# Nanobody design against Protein yippee-like

The target was Protein yippee-like, from Mesangiospermae.

Target sequence: MGRLYIETVQNSGGEGGEGRVRKIFKCKWCKVEFASYYDILSKDFQGRFGRAYLFRNVVNISLGPSEERLLVSGWHTVCDIYCTSCQQILGWKYEKAYEESQKYKEGMYILEKERMLKEGW

Starting nanobody, numbered sequentially along the chain: QVQLQESGGGLEQPGGSLRLSCATSGVGFIIDAMGWYRQAPGKQRELVATFLILGDIDYADFVEGRFTISRDNAKNTVYLQMNGLRPEDTAVYYCHARIFDKRTREISDYWGQGTQVTVSS

Structure prediction before any mutation:
């Protein structure tokens, strides 16, 4: 294990830990793993380059600076997120949502569909 | 709070058919998986079929094309059409939902009360 620590995505999608098919999203360019299919909370999001998914947990990313951004759902504070291995921009992390109905997103991640490959389905 | 209401079980002959339904009630949550598990006496609960958040369907291998899961999104209701029933399909069938609660931000598994399916000659 080198100094750059690359994590493996956990494929737990439910109770019991039965052998569910491992379904992983990976970096389109360098193939490091980002997130489990089973951590998607919503498919109804739009990123800079097309459709995006909301995830509760993402690994192997680094955070950009915190900034306020006007999104379709209103003002938020976000950080862009980048692949730790190849530095491609992937989406953003929600830090703060100003509308009460949107606060469930705080601490969660947007990954853009066109920046990922699927593995296992 | 989330409640699951199952219906449709009963007694059937080998080769017969049953249709199970399960309705979700409650507000303030996102359903990220919903489907059916079963448990025969003395056995562990096992997956039968489930919808996943992106619309993919997982069927257990033993289903062998005999059962079809479907849903009515307007009613948050999931159905299991069971054809070609066999004695080994005898079990209590449970509706299952994996729920993200927007207020508490917790993921939990919810189970229905179970509906008995009995297949005998």

All structures and binding outcomes described here were computed by a structure prediction model rather than measured.

## The CDR1 and CDR3 loops

The starting nanobody served as the baseline for a variant with leucine in place of Asp32 in CDR1 and methionine in place of Lys102 in CDR3. Asp32 had grazed target Tyr38 and Ile40, while Lys102 had rested on target Tyr104. The pair was predicted to be harmful and was discarded. The nanobody docked differently, with Leu32 on Tyr104 and Met102 skimming target Glu100, so neither mutation could be blamed separately.

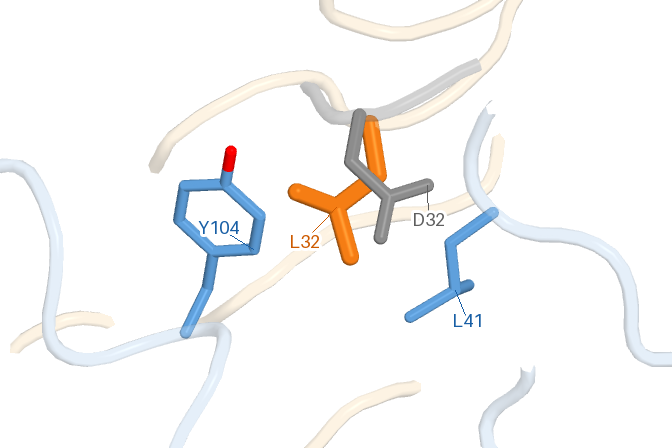
Leucine (orange) in place of Asp32 (gray), with target Leu41 and Tyr104 (blue). Each close-up shows one of several predicted models, with close polar atoms joined by dashes; the text counts only contacts that most of the models share.

Next came tryptophan in place of Phe100, a CDR3 residue that lay against target Leu41, Tyr104 and Met108. This was expected to reduce affinity sharply, and no reliable pose emerged. The larger indole ring may not have fitted this hydrophobic patch.

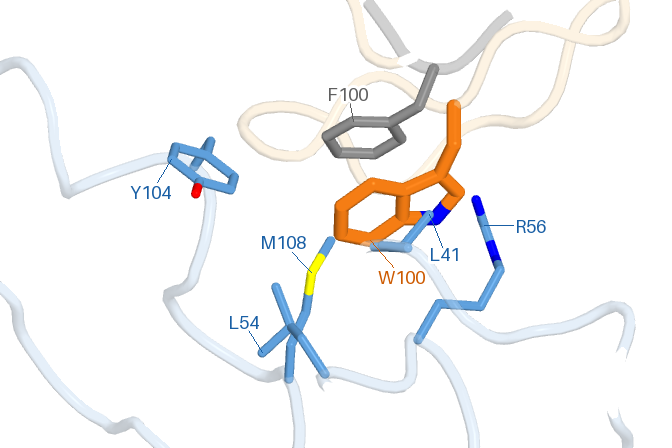
Tryptophan in place of Phe100, overlaid on the baseline pose near target Leu41, Tyr104 and Met108.

## Polar contacts of CDR2 and CDR3

One variant combined glutamate in place of Asp58 with asparagine in place of Asp109. In CDR2, Asp58 had formed a salt bridge with target Lys23; in CDR3, Asp109 had sat near the similarly charged target Glu15. The combination was predicted to be highly advantageous and became the baseline. In a shifted pose, Glu58 had no consistent partner, Asn109 only brushed Glu15, and binder Asp32 approached target Asp44. Relief of repulsion at Glu15 was a plausible explanation, although the mutations were not tested apart.

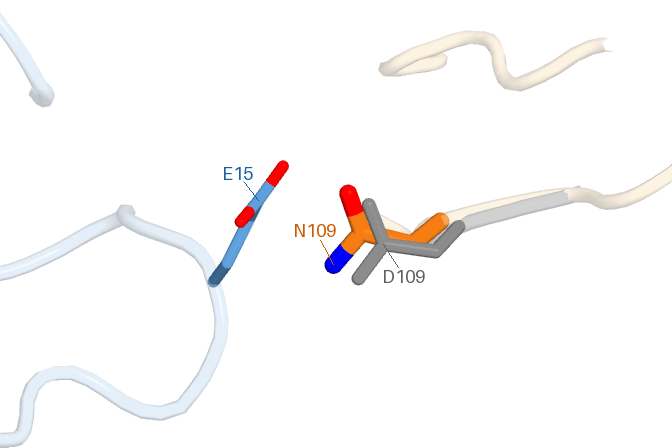
Asparagine in place of Asp109, beside target Glu15.

Lysine was then put in place of Arg105, which had reached from CDR3 to target Tyr104 and Met108 and hydrogen-bonded to the backbone of target Glu106. The mutation was predicted to be very damaging. Lysine kept the Tyr104 contact and the hydrogen bond, but lost Met108 as the pose moved. Positive charge alone was apparently insufficient, and arginine's broad, flat guanidinium group may have mattered.

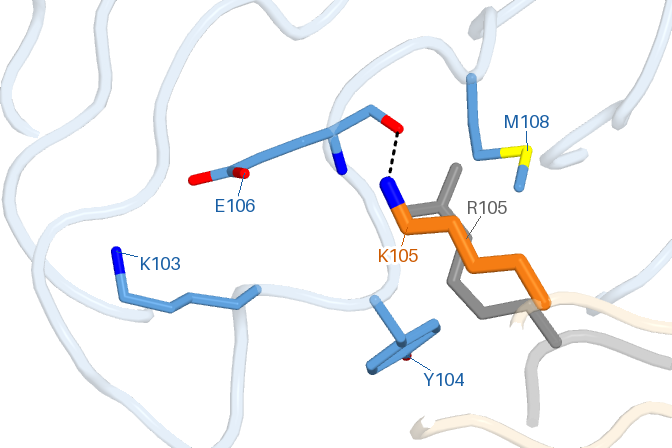
Lysine in place of Arg105, with target Lys103, Tyr104, Glu106 and Met108.

Another CDR3 variant carried histidine in place of both Arg98 and Asn109. Arg98 had hydrogen-bonded to the backbone of target Tyr38 and Ile40, whereas Asn109 had scarcely met target Glu15. Affinity was expected to fall steeply, and the complex could not be modelled with confidence. Histidine was perhaps too short to replace the arginine's bonds, though either mutation could have contributed.

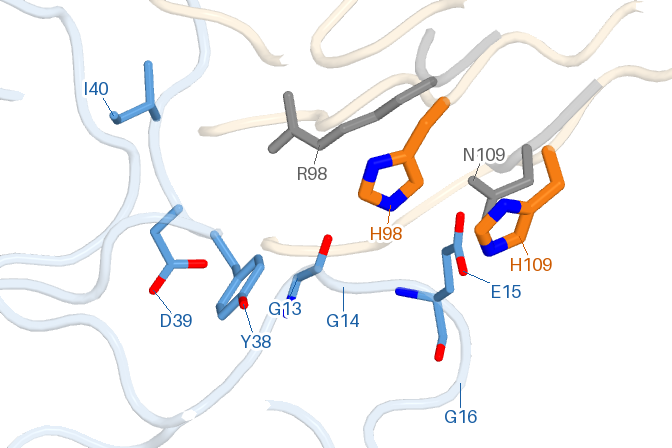
Histidines in place of Arg98 and Asn109, overlaid on the baseline pose near target Glu15, Tyr38 and Ile40.

## The surface from target Tyr37 to Asp44

Glutamine in place of Asp32 was paired with tyrosine in place of Leu54. Asp32 had been near target Asp44. Leu54, in CDR2, had nestled against target Tyr37, Ile40 and Tyr53, with its backbone hydrogen-bonded to Tyr37. This variant was predicted to be very harmful. The pose shifted, bringing Gln32 onto target Leu41 and Tyr54 onto target Ser42 and Lys43. Loss of the leucine's contacts may have outweighed any benefit from removing the charge.

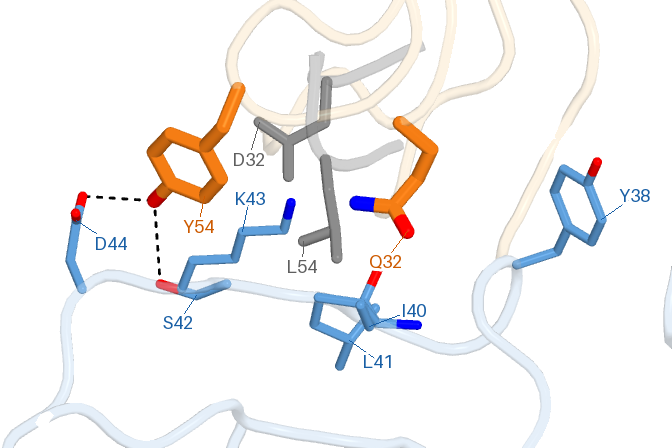
Tyrosine in place of Leu54 and glutamine in place of Asp32, near target Ile40, Leu41, Ser42, Lys43 and Asp44.

The following variant had lysine in place of Leu54 and tyrosine in place of Arg105, altering the residues that met target Tyr37 and Tyr104, respectively. It was expected to reduce affinity greatly and gave no dependable pose. A charge on a hydrophobic surface or the loss of arginine's bonding could each have been responsible.

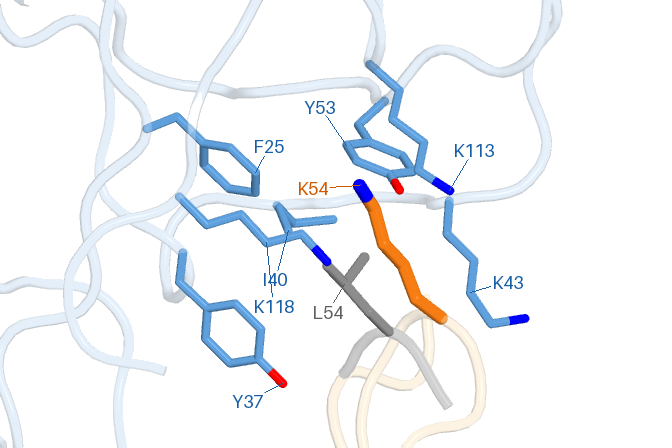
Lysine in place of Leu54, overlaid on the baseline pose near target Tyr37, Ile40, Lys43 and Tyr53.

Isoleucine in place of Asp32, the neighbor of target Asp44, was tried alone. It was expected to enhance affinity and was adopted as the baseline. Ile32 touched target Ile40 and Leu41 only lightly. Binder Leu52 gained contact with target Tyr37 and Tyr38, while binder Ile53 lost it. With so little new packing at position 32, the benefit probably came partly from removing an unfavorable negative charge.

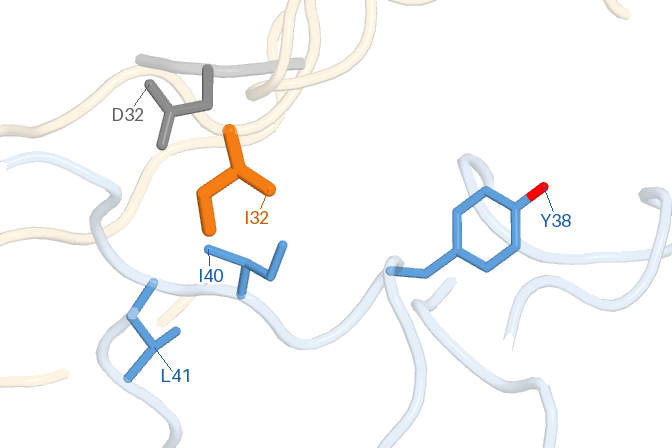
Isoleucine in place of Asp32, with target Tyr38, Ile40 and Leu41.

In CDR2, glutamine was put in place of Ile53 and aspartate in place of Leu54. Ile53 had contacted target Ile40 and Ser42, and Leu54 had covered target Tyr37, Ile40, Lys43 and Tyr53. Together they were predicted to be severely damaging. Gln53 made hydrogen bonds to target Leu41 and Lys43, but Asp54 retained only faint contact with Lys43 and Tyr53. The new bonds seemingly could not repay the lost hydrophobic packing.

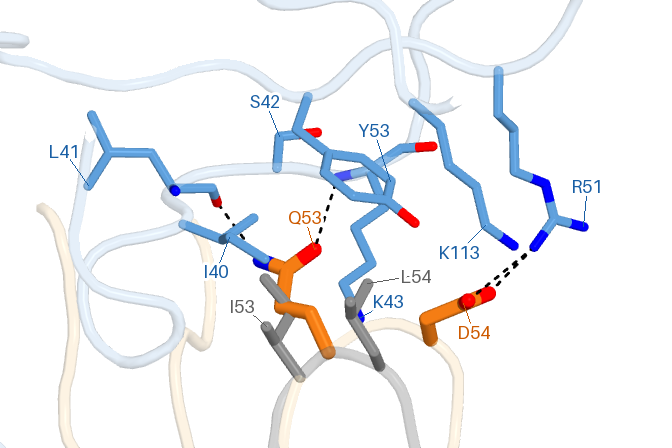
Aspartate in place of Leu54 and glutamine in place of Ile53, near target Ile40, Leu41, Lys43 and Tyr53.

## Around the target's tyrosines and Leu41

Methionine in place of Lys102, which leaned on target Tyr104, now appeared as a single mutation. It was predicted to be harmless but no better, so the baseline stood. Methionine lay on the same ring, suggesting that this contact needed a hydrocarbon stretch rather than a charge.

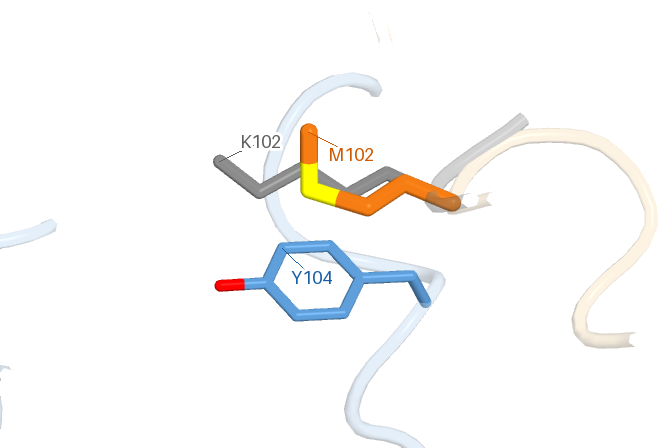
Methionine in place of Lys102, beside target Tyr104.

Tryptophan was next put in place of Leu52, the CDR2 residue against target Tyr37 and Tyr38. A large loss of affinity was expected. Trp52 reached target Tyr37, Ile40 and Lys43, but the pose shifted, binder Ile53 left Ile40 and Ser42, and binder Leu54 lost its backbone hydrogen bond. The bulky ring appeared to displace its neighbors.

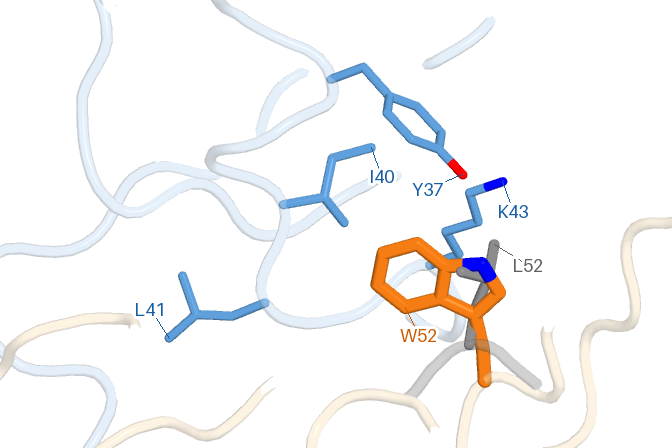
Tryptophan in place of Leu52, with target Tyr37, Ile40, Leu41 and Lys43.

A further variant placed leucine in place of both Ile32, which had grazed target Ile40 and Leu41, and Lys102, which had rested on target Tyr104. This pair was predicted to be helpful and became the baseline. Leu32 settled against Leu41 and Leu102 kept the Tyr104 contact, although binder Arg105 lost some hydrogen bonds. Better hydrophobic fit was a likely cause, but the credit could not be divided. Leucine at position 32 had also appeared in the opening variant, where the docking was different.

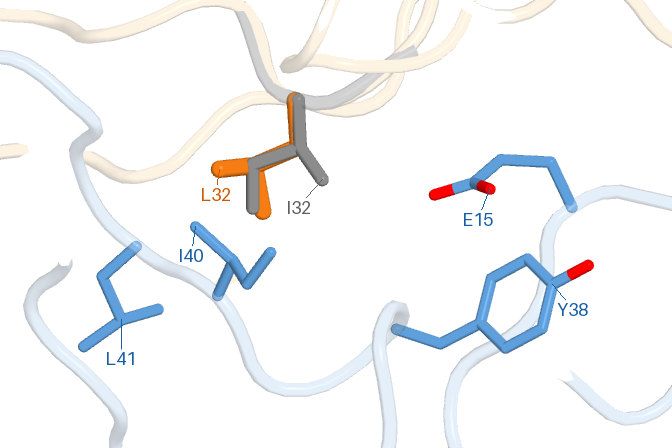
Leucine in place of Ile32, near target Tyr38, Ile40 and Leu41.

Glutamate in place of Leu32 changed that partner of target Leu41 again. It was expected to reduce affinity substantially. Glu32 still lay against Leu41, while binder Arg98 lost its hydrogen bond to the backbone of target Tyr38. As with the original aspartate, a negative charge seemed ill suited to this spot.

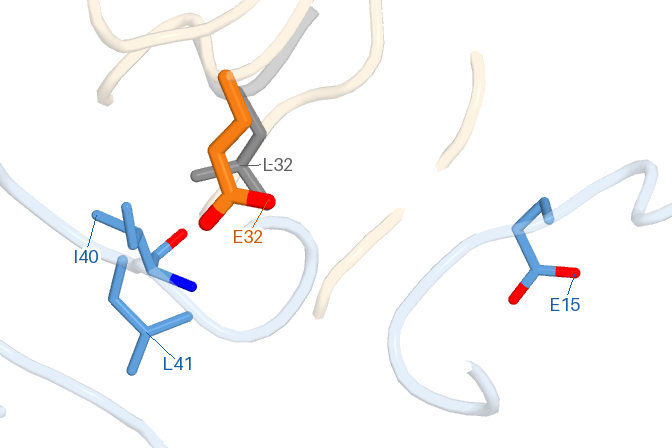
Glutamate in place of Leu32, with target Glu15, Ile40 and Leu41.

Tryptophan in place of Leu102 enlarged the side chain on target Tyr104. The mutation was predicted to be harmful. Trp102 kept that contact and binder Arg105 gained a hydrogen bond to the backbone of target Lys103, so the contacts did not explain the decline.

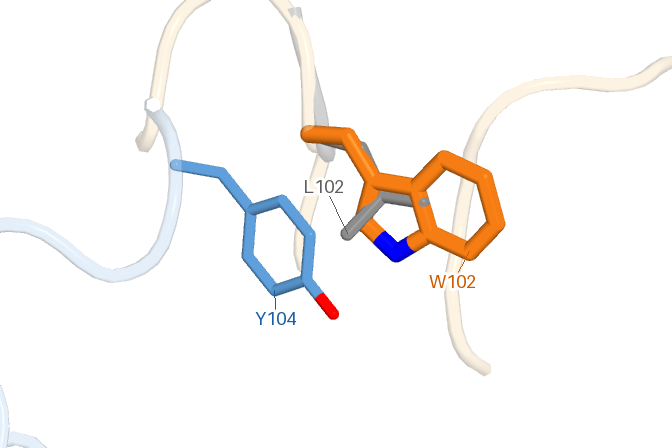
Tryptophan in place of Leu102, beside target Tyr104.

Phenylalanine in place of Leu32 was combined with serine in place of Arg98. Leu32 had contacted target Leu41; Arg98 had formed a salt bridge with target Glu15 and bonded to the backbone of target Tyr38, despite lying near target Arg56. The variant was predicted to be highly damaging and yielded no trustworthy pose. Serine presumably could not span those partners, though crowding by phenylalanine was also possible.

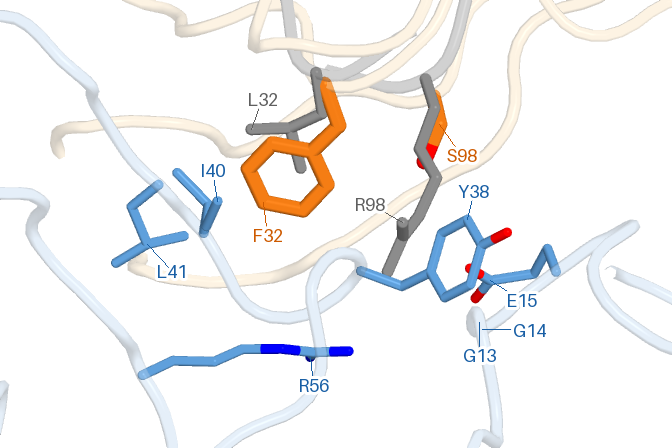
Serine in place of Arg98 and phenylalanine in place of Leu32, near target Glu15, Tyr38, Leu41 and Arg56.

## CDR2 beside target Ile40

Glutamate was put in place of Ile53, which had touched target Tyr37, Ile40 and Ser42. This was expected to reduce affinity considerably. Glu53 lay against target Tyr37, Tyr38 and Ile40 in a shifted pose, and binder Leu52 and Asp56 lost contacts. Holding a carboxylate against this largely nonpolar surface was probably costly.

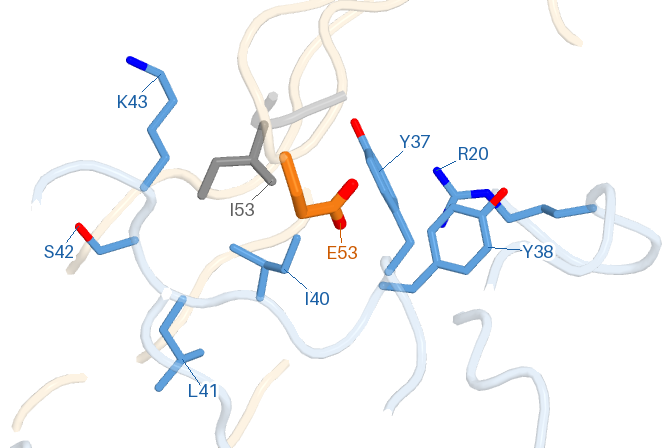
Glutamate in place of Ile53, with target Tyr37, Tyr38, Ile40 and Ser42.

Tyrosine in place of the same Ile53 was paired with leucine in place of Ile107, a CDR3 residue against target Leu41 and Arg56. The pair was predicted to be damaging. Leu107 kept both contacts, whereas binder Tyr53 left target Tyr37 and hydrogen-bonded to the backbone of target Lys43. Binder Asp56 also lost its bond to target Trp121. The tyrosine seemed the likelier cause, but it was not tested alone.

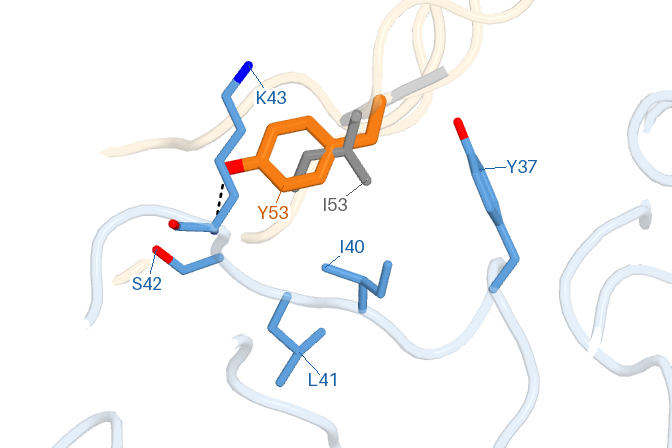
Tyrosine in place of Ile53, near target Tyr37, Ile40, Ser42 and Lys43.

## The assembled interface

The best design carried Leu32, Glu58, Leu102 and Asn109. It had a confidently modelled interface and was expected to enhance affinity greatly over the start.

Final nanobody: QVQLQESGGGLEQPGGSLRLSCATSGVGFIILAMGWYRQAPGKQRELVATFLILGDIEYADFVEGRFTISRDNAKNTVYLQMNGLRPEDTAVYYCHARIFDLRTREISNYWGQGTQVTVSS

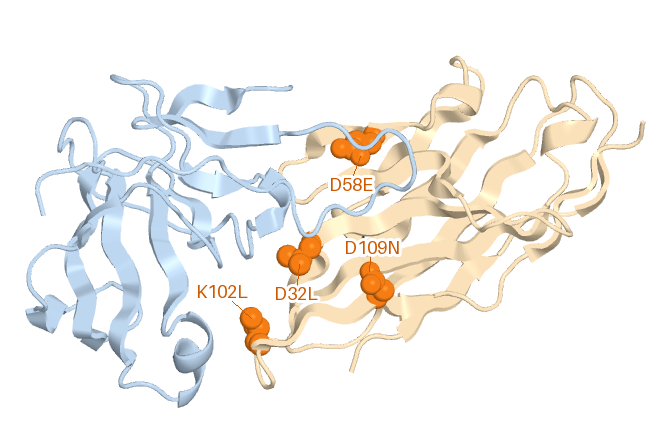
The final complex, with the target pale blue, the binder pale orange and the mutated side chains as orange spheres.

The predictions favored medium-sized aliphatic side chains at binder positions 52 to 54, covering target Tyr37, Tyr38 and Ile40, and another at position 32, against target Leu41. Alongside them in the final model, binder Asp56 hydrogen-bonded to target Tyr37 and Trp121, and binder Glu58 formed a salt bridge with target Lys23.

In CDR3, they favored phenylalanine at position 100, leucine at 102 and arginine at 105 around target Tyr104, with Ile107 against target Leu41 and Arg56. Near target Glu15, they preferred arginine at 98 and neutral asparagine at 109, although that evidence came only from paired mutations.

The changes predicted to be worth avoiding were acidic residues at binder positions 32 and 53, tryptophan at 52, 100 or 102, and even lysine at 105. Every variant that gave up Leu54 or Arg98 was also expected to bind much more weakly.